The target was a phage-related protein from Bartonella bovis.

Target sequence: MSNVIPWIRFYLDDWASGTGGMTPEQRGIYIMLLICMYDKKSPVKEDFKTLARVCNCTEKKLATVVDYLIKNDKLVQTNEGLWNLRVEEELKEAAFIQEQEENYGN

Starting antibody Fv, with heavy (HC) and light (LC) chains each numbered sequentially: VH: EVQLQQSGAELVRPGASVKLSCTASGFNFLRVFMHWVKQRPEQGLEWIGRIVPKVGFIRYAPKFQDKATITADTSSNTAYLQLSSLTSEDTAVYYCTREDVFDDGILDYWGQGTTLTVSS VL: DIQMTQTTSSLSASLGDRVTISCRASQDIYNQLNWYQQKPDGTVKLLIYYTSNLQSGVPSRFSGSGSGTDYSLTISNLEQEDIATYFCQQYVDRPLTFGGGTKLEIK

The two are predicted to dock like this:
């Protein structure tokens, strides 16, 4: 049975270097949006009313931070919503690892 | 190995347009951002913009917004830079370079450069 | 835009010397700075990313340091193959911007 993985790999140096110029609010919104993408396993629709509630901020603040994240290549826009190519690669690797464990037991 | 192979030198007249190419091999083209950089001796290196080949989203430096058009063809792993309304200011070497999804802001492999000469 | 300044445009040194190339940003860039080497034939390579991390395949005689607005690249035991122009580049904000370059020549 394939399951949602309740945790993900977190690369400490990559996070520090990639977010070093962000305010705490920008980092907090960024990580919450990434969590939404991991949970859904697909792009997150640009429904700022809902996302602002998830990120515990105003819609205006969310829109401003999302614009910053897109400008600085932390997020990409797609026809299905906001996405992150690193999230995509991590989800592929998590699915592969889970398949290997199910096929070989442990 | 990672390679970015750029098209050959161009000699063009003012007012024309030109389309430069950069063909990628040795890596997943859908897992990177492709960047273009202009180099003139007096002006150094200038970032033109980048494309996300997987989704086609493009960002330009403001200076190049009305000069450059960046595209990509994912079936041939090729990024393109089109320059319009050419002037002598466009005479430069143009590089393509990549940013892997795990190397935020880091341009780790560069093409060999394409020399563009705009001469009347 | 964030301006990157390399005040030394040309530098001459002897083989075996230790050379330091400086780069200054117009605002704090939080160590989000890379160094590139451009050989005379136009070939460009990444040397150092995030201020001090050595790219795979780059000789250990290259090192980087700095913080805030002030950064440097150091080359110890200078070799003939180090004849090149060296560029710093910030990536904290877009557009990405580069220093003007420091051309290193060997006497």
């Amino acid at each position: 049975m394939s399951n949602v993985i309740p945790w993900i790999r977190f690369y400490l140096d990559d996070w520090a270097s990639g977010t070093g110029g962000m305010t705490p609010e920008q980092r907090g919104i960024y990580i919450m949006l990434l969590i939404c993408m991991y949970d859904k396993k697909s792009p997150v629709k640009e429904d700022f009313k809902t996302l602002a509630r998830v990120c515990n901020c105003t819609e205006k603040k969310l829109a401003t931070v999302v614009d910053y994240l897109i400008k600085n290549d932390k997020l990409v826009q797609t026809n299905e919503g906001l996405w992150n190519l690193r999230v995509e690669e991590e989800l592929k690797e998590a699915a592969f690892i889970q398949e290997q464990e199910e096929n070989y037991g442990n | 190995e990672v390679q970015l192979q750029q098209s050959g030198a161009e000699l063009v007249r003012p007012g024309a347009s030109v389309k430069l190419s950069c063909t990628a091999s040795g890596f997943n083209f859908l897992r990177v951002f492709m960047h273009w950089v202009k180099q003139r001796p007096e002006q150094g290196l200038e970032w033109i913009g980048r494309i996300v080949p997987k989704v086609g989203f493009i960002r330009y430096a403001p200076k190049f917004q009305d000069k450059a058009t960046i595209t990509a063809d994912t079936s041939s792993n090729t990024a393109y830079l089109q320059l319009s309304s050419l002037t002598s200011e466009d005479t430069a070497v143009y590089y393509c370079t990549r940013e892997d999804v795990f190397d935020d802001g880091i341009l780790d492999y560069w093409g060999q450069g394409t020399t563009l000469t705009v001469s009347s | 835009d964030i301006q990157m300044t390399q005040t030394t445009s040309s530098l001459s040194a002897s083989l075996g010397d230790r050379v330091t190339i400086s780069c200054r940003a117009s605002q704090d860039i939080y160590n989000q700075l890379n160094w590139y080497q451009q050989k005379p034939d136009g070939t460009v390579k990444l040397l150092i990313y995030y201020t001090s991390n050595l790219q795979s395949g780059v000789p250990s005689r290259f090192s980087g340091s700095g913080s805030g607005t002030d950064y440097s690249l150091t080359i110890s035991n200078l070799e003939q193959e180090d004849i090149a122009t060296y560029f710093c580049q910030q990536y904290v904000d877009r557009p990405l911007t580069f220093g003007g370059g420091t051309k290193l020549e060997i006497k």

All structures here were predicted, and the binding outcomes were computed from them rather than measured.

The first mutant combined HC Val52→Leu in CDR-H2 with HC Phe102→Tyr in CDR-H3. Val52 had rested on target Val76, and Phe102 on target Arg86 and Glu89. The pair was predicted to worsen binding, so the starting design remained the current lead. No reliable pose emerged, and the two effects could not be separated.

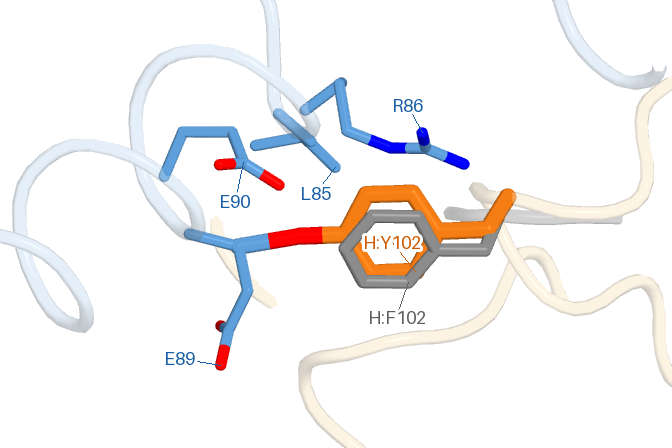
HC Phe102→Tyr near target Leu85, Arg86, Glu89 and Glu90, with the old side chain gray, the new one orange and target residues blue. Only one of the repeated predictions is pictured each time, with dashes for its possible hydrogen bonds; a bond that most other predictions lack is treated as absent in the text.

HC Phe33→Arg in CDR-H1 was paired with HC Phe102→Asp. Phe33 had covered target Asp73, Val76 and Leu85, while Phe102 lay against Arg86 and Glu89. This mutant was modelled to bind more loosely and was dropped. Its placement was uncertain, but replacing both rings with charges may have cost packing and brought Asp102 too near target Glu89.

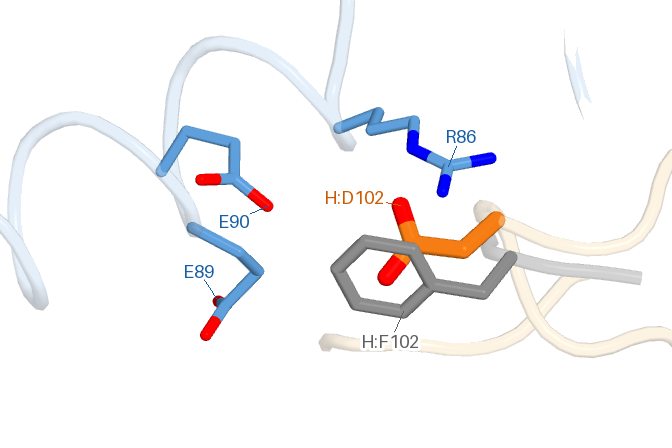
HC Phe102→Asp, overlaid on the earlier pose, with target Arg86, Glu89 and Glu90.

HC Arg59→Asp reversed the charge of a CDR-H2 residue that leaned on target Lys71. For predicted binding it was detrimental, and Arg59 stayed. No dependable pose explained this. An acid might seem suited to a lysine, but the reach of arginine may have mattered more.

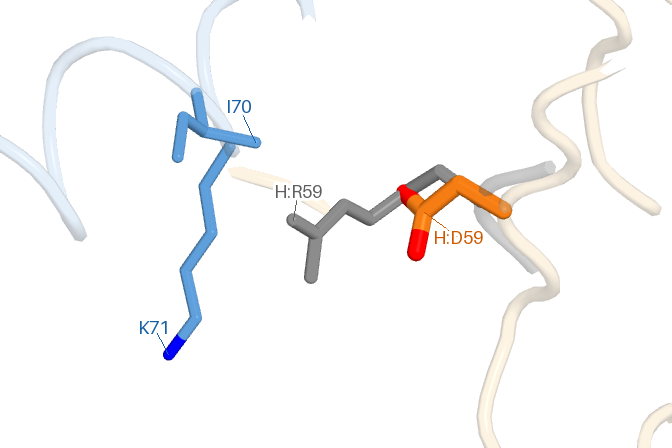
HC Arg59→Asp beside target Ile70 and Lys71.

HC Arg50→Ser shortened a CDR-H2 residue that packed against target Asp73 and formed a salt bridge with it. The mutant underperformed the current lead in the predictions and was set aside. Its pose was unresolved, though a short, neutral serine presumably could not replace the charge pairing.

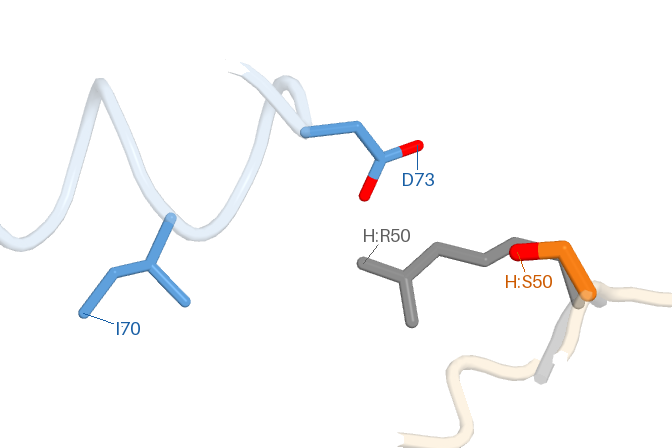
HC Arg50→Ser with target Ile70 and Asp73.

HC Arg50→Phe came with LC Arg94→Gln in CDR-L3. Both arginines formed salt bridges to target Asp73, and Arg94 also lay along Lys71 and Asn72, hydrogen bonding to the latter through its backbone. With these substitutions, the binder's predicted rank fell below the current lead, and neither was kept. No clear pose formed, possibly because Asp73 had lost its positive partners while still near HC Glu99.

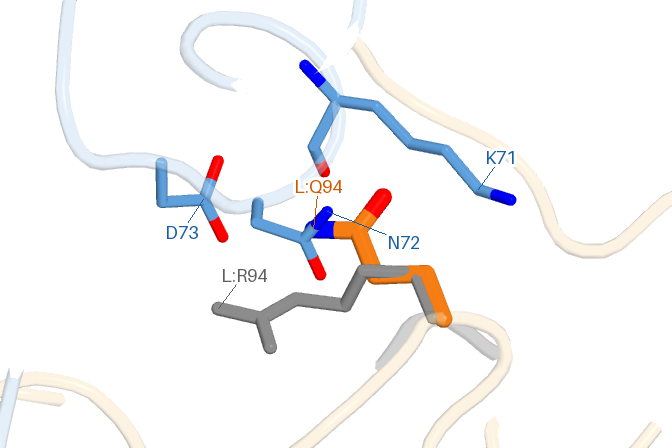
LC Arg94→Gln, superimposed on the earlier pose, with target Lys71, Asn72 and Asp73.

LC Arg94→Phe changed that same neighbor of target Lys71, Asn72 and Asp73 on its own. It made predicted binding worse and was discarded. The complex could not be modelled reliably, but a rigid, nonpolar ring may have fitted poorly against so polar a patch.

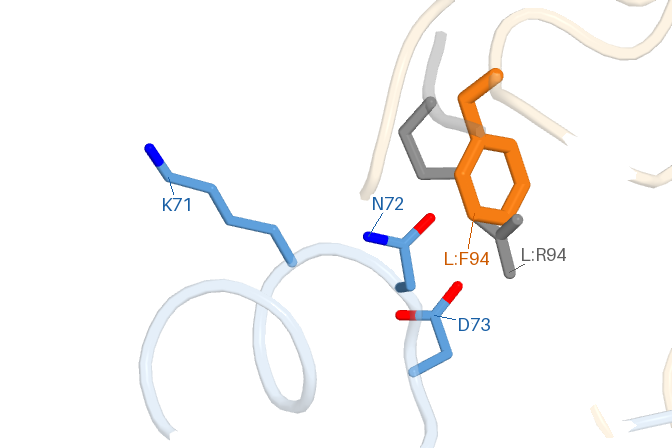
LC Arg94→Phe beside target Lys71, Asn72 and Asp73.

HC Phe33→Tyr added a hydroxyl to the ring over target Asp73, Val76 and Leu85, while LC Arg94→Gly removed the side chain along Lys71 to Asp73. The mutant was predicted to bind more tightly and became the current lead. Tyr33 still covered Asp73 and Val76 and now hydrogen bonded to the Asp73 backbone. Gly94 gave up the salt bridge but retained the backbone bond to Asn72. HC Arg50 also gained a hydrogen bond to the target Ile70 backbone, and the LC Val92 backbone gained one to target Tyr68. The new polar contacts may have helped, though neither substitution could be credited alone.

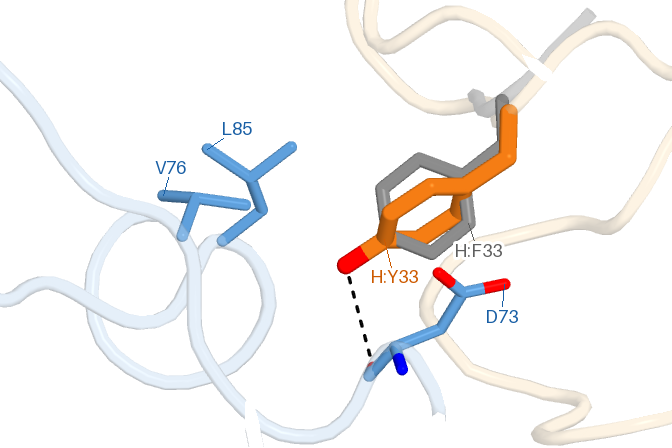
HC Phe33→Tyr with target Asp73, Val76 and Leu85.

HC Phe57→Thr replaced a CDR-H2 ring that rested on target Gln77. It was beneficial for computed binding and joined the current lead. Thr57 only grazed Gln77, and packing was lost between HC Tyr33 and target Val76 and between HC Lys54 and target Glu88. These contacts did not explain the gain.

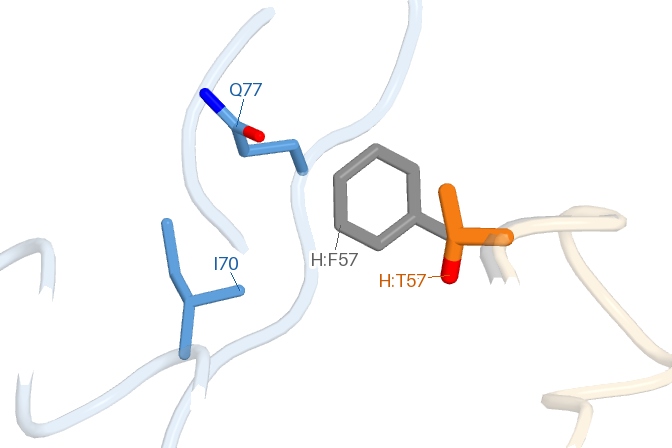
HC Phe57→Thr near target Ile70 and Gln77.

HC Tyr33→Ala was combined with LC Tyr50→His in CDR-L2. Tyr33 had packed against target Asp73 and bonded to its backbone. Tyr50 had covered target Ala16 and Ser17 and bonded to the Ala16 backbone. The mutant fell far short of the current lead in the predictions and was rejected. It had no trustworthy pose, plausibly because packing and hydrogen bonding were lost at separate patches at once.

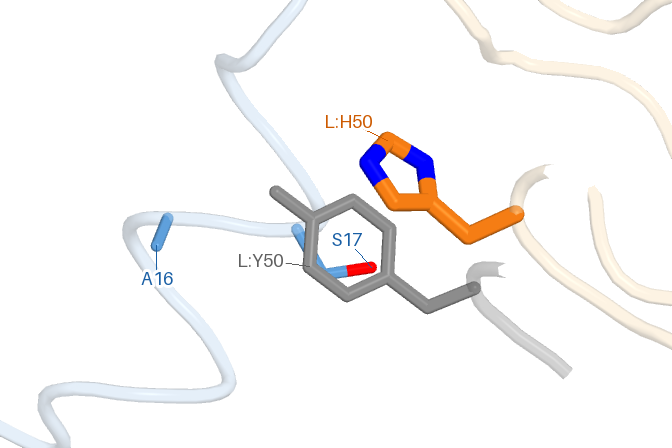
LC Tyr50→His beside target Ala16 and Ser17.

LC Gly94→Arg restored the original residue where the glycine backbone was hydrogen bonding to target Lys71 and Asn72. The binder's predicted rank was about level with the current lead, which kept Gly94. Arginine regained its packing and the Asp73 salt bridge, and hydrogen bonds appeared from HC Arg59 to the target Lys71 backbone and from LC Tyr91 to target Ser17. However, the backbone bonds from LC positions 92 and 94 disappeared, so gains and losses may have cancelled. The tie suggested that HC Tyr33 had driven the earlier paired improvement.

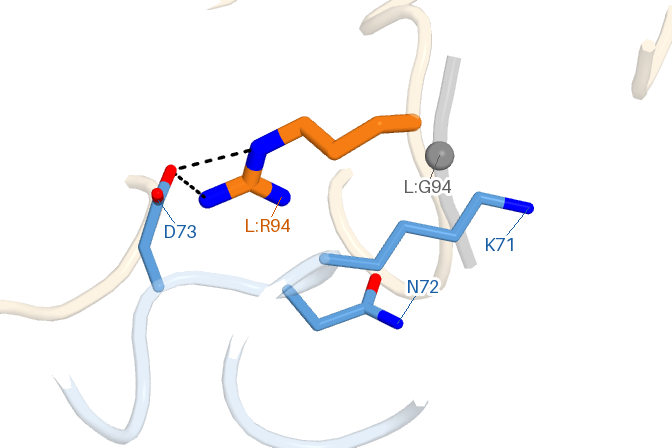
LC Gly94→Arg with target Lys71, Asn72 and Asp73.

HC Asp104→Gly in CDR-H3 and LC Asp93→Thr in CDR-L3 removed two acids. Asp104 had formed a salt bridge with target Lys74, and Asp93 had paired with target Lys71 and hydrogen bonded to Asn72. The substitutions made predicted binding far worse and were not retained. Gly104 hardly reached Lys74, Thr93 only brushed Asn72, and LC Gly94 lost its backbone bond to Lys71. Leaving both lysines without their acidic partners was the likely cause.

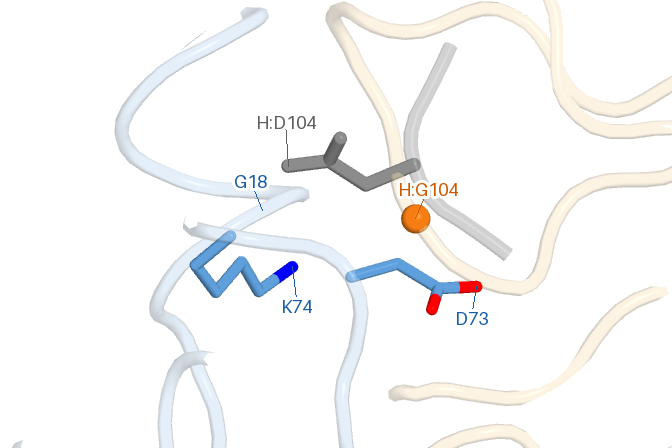
HC Asp104→Gly near target Gly18, Asp73 and Lys74.

HC Arg50→Thr and HC Asp104→Tyr altered the residues that formed salt bridges with target Asp73 and Lys74, respectively. Arg50 had also bonded to the target Ile70 backbone. The mutant was expected to bind much more loosely and was abandoned. No credible pose was found, but the result was consistent with this target loop needing opposite charges to meet its adjacent acid and base.

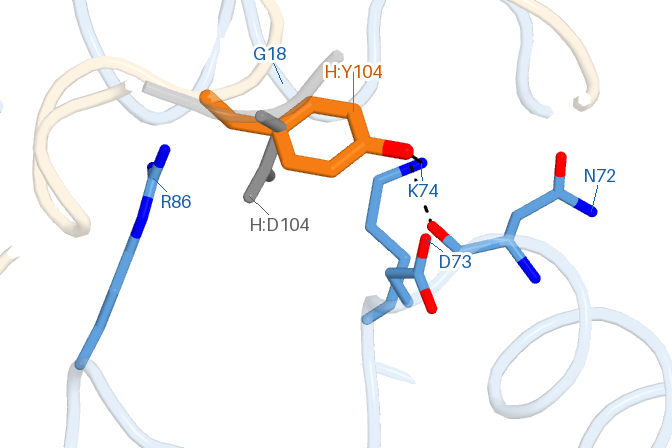
HC Asp104→Tyr with target Gly18, Asn72, Asp73, Lys74 and Arg86.

HC Phe102→Tyr was then made alone, at the residue that lay on target Arg86 and Glu89 and bonded to Arg86 through its backbone. For predicted binding it was beneficial, and it entered the current lead. Tyr102 preserved those contacts, extended its packing to target Tyr11 and Glu90, and hydrogen bonded to Glu90. HC Val55 also met target Thr78, HC Val101 met Arg86, and LC Gln32 bonded to the Gly18 backbone. The hydroxyl probably helped by engaging an acid on the helix without sacrificing the ring. This pointed to HC Leu52 as the first mutant's liability, although the background had since changed.

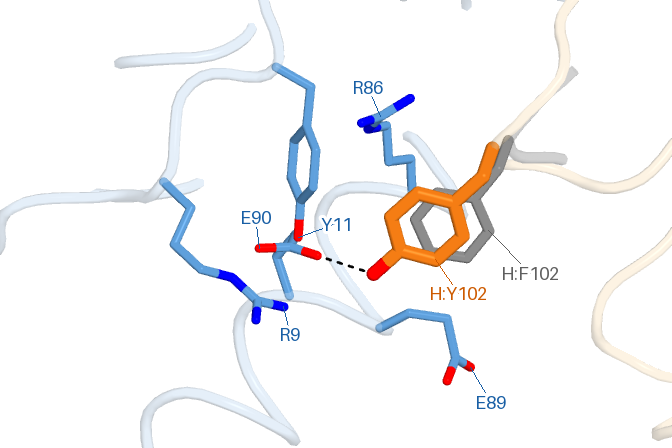
HC Phe102→Tyr with target Arg9, Tyr11, Arg86, Glu89 and Glu90.

HC Val52→Trp enlarged the side chain resting on target Val76. The mutant underperformed the current lead by a wide predicted margin, so Val52 stayed. There was no reliable pose to inspect, but together with the leucine result it suggested little room beyond a valine.

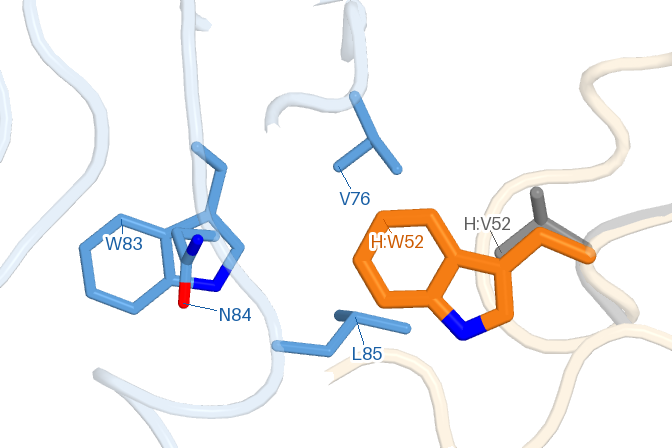
HC Val52→Trp, laid onto the earlier pose, with target Val76, Trp83, Asn84 and Leu85.

HC Lys54→Asn changed a CDR-H2 residue that touched target Leu85 and paired with Glu88, but also sat near the like charge of target Lys92. The binder was predicted to rank alongside the current lead, which retained Lys54. Asn54 kept the Leu85 contact and hydrogen bonded to Glu88, while HC Val55 gained target Val76 and HC Val101 lost Arg86. Relief from repulsion may have offset the lost salt bridge.

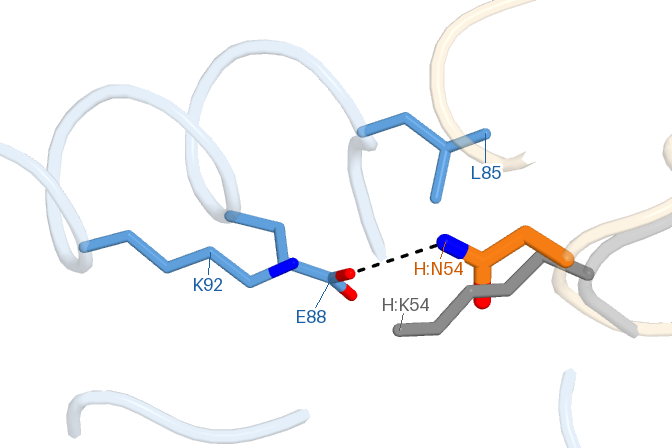
HC Lys54→Asn beside target Leu85, Glu88 and Lys92.

LC Val92→Ile was combined with LC Gly94→Arg, both in CDR-L3. The Val92 backbone had bonded to target Tyr68, and that of Gly94 to Lys71 and Asn72. The pair improved predicted binding and was carried forward. Arg94 lay across Lys71, Asn72 and Asp73, with a backbone bond to Asn72 and a salt bridge to Asp73. Ile92 only skimmed target Gly21 and Asn72. HC Tyr33 lost its bond to the Asp73 backbone, HC Arg50 its packing on Asp73, and HC Val52 its packing on Val76. Arg94 alone had been neutral in an earlier background, so Ile92 may have contributed, but its contacts did not show how.

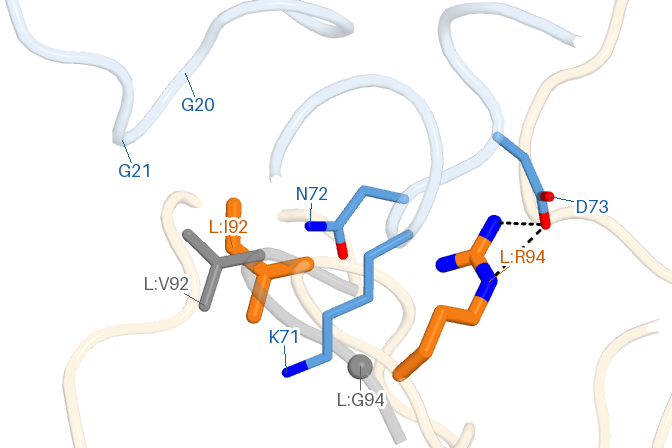
LC Gly94→Arg and LC Val92→Ile with target Gly20, Gly21, Lys71, Asn72 and Asp73.

That mutant was the best overall, predicted to bind far better than the start, with moderate confidence in its modelled interface. It carried HC Phe33→Tyr, HC Phe57→Thr, HC Phe102→Tyr and LC Val92→Ile, with LC Arg94 back in place.

Final sequence: VH: EVQLQQSGAELVRPGASVKLSCTASGFNFLRVYMHWVKQRPEQGLEWIGRIVPKVGTIRYAPKFQDKATITADTSSNTAYLQLSSLTSEDTAVYYCTREDVYDDGILDYWGQGTTLTVSS VL: DIQMTQTTSSLSASLGDRVTISCRASQDIYNQLNWYQQKPDGTVKLLIYYTSNLQSGVPSRFSGSGSGTDYSLTISNLEQEDIATYFCQQYIDRPLTFGGGTKLEIK

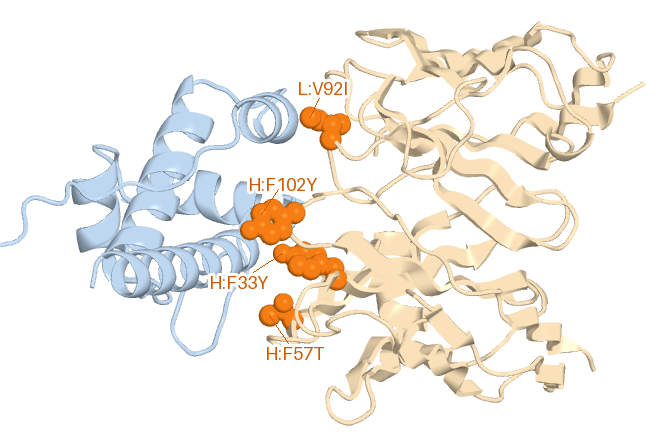
The whole final complex, with the target pale blue, the binder pale orange and side chains that differ from the start as orange spheres.

The predictions favored a binder that matched the charges of target Lys71 to Lys74: arginine at HC 50 for Asp73, and aspartates at LC 93 and HC 104 for the lysines, although those acids were changed only in double mutants. They also favored keeping HC Arg59 against Lys71. Tyrosine was preferred at HC 33, over Asp73, and at HC 102, along the helix bearing Arg86, Glu89 and Glu90. LC Tyr30 and Tyr50 covered target Gly20, Gly21 and Ser17, but their individual contributions were untested.

Compact side chains suited HC 52 (valine) and HC 57 (threonine). HC 54 accepted lysine or asparagine, and LC 94 accepted arginine or glycine, with the best design pairing Arg94 with LC Ile92. The predictions argued against extra bulk at HC 52, phenylalanine at LC 94, aspartate at HC 59, and stripping away the charged partners of target Lys71, Asp73 and Lys74.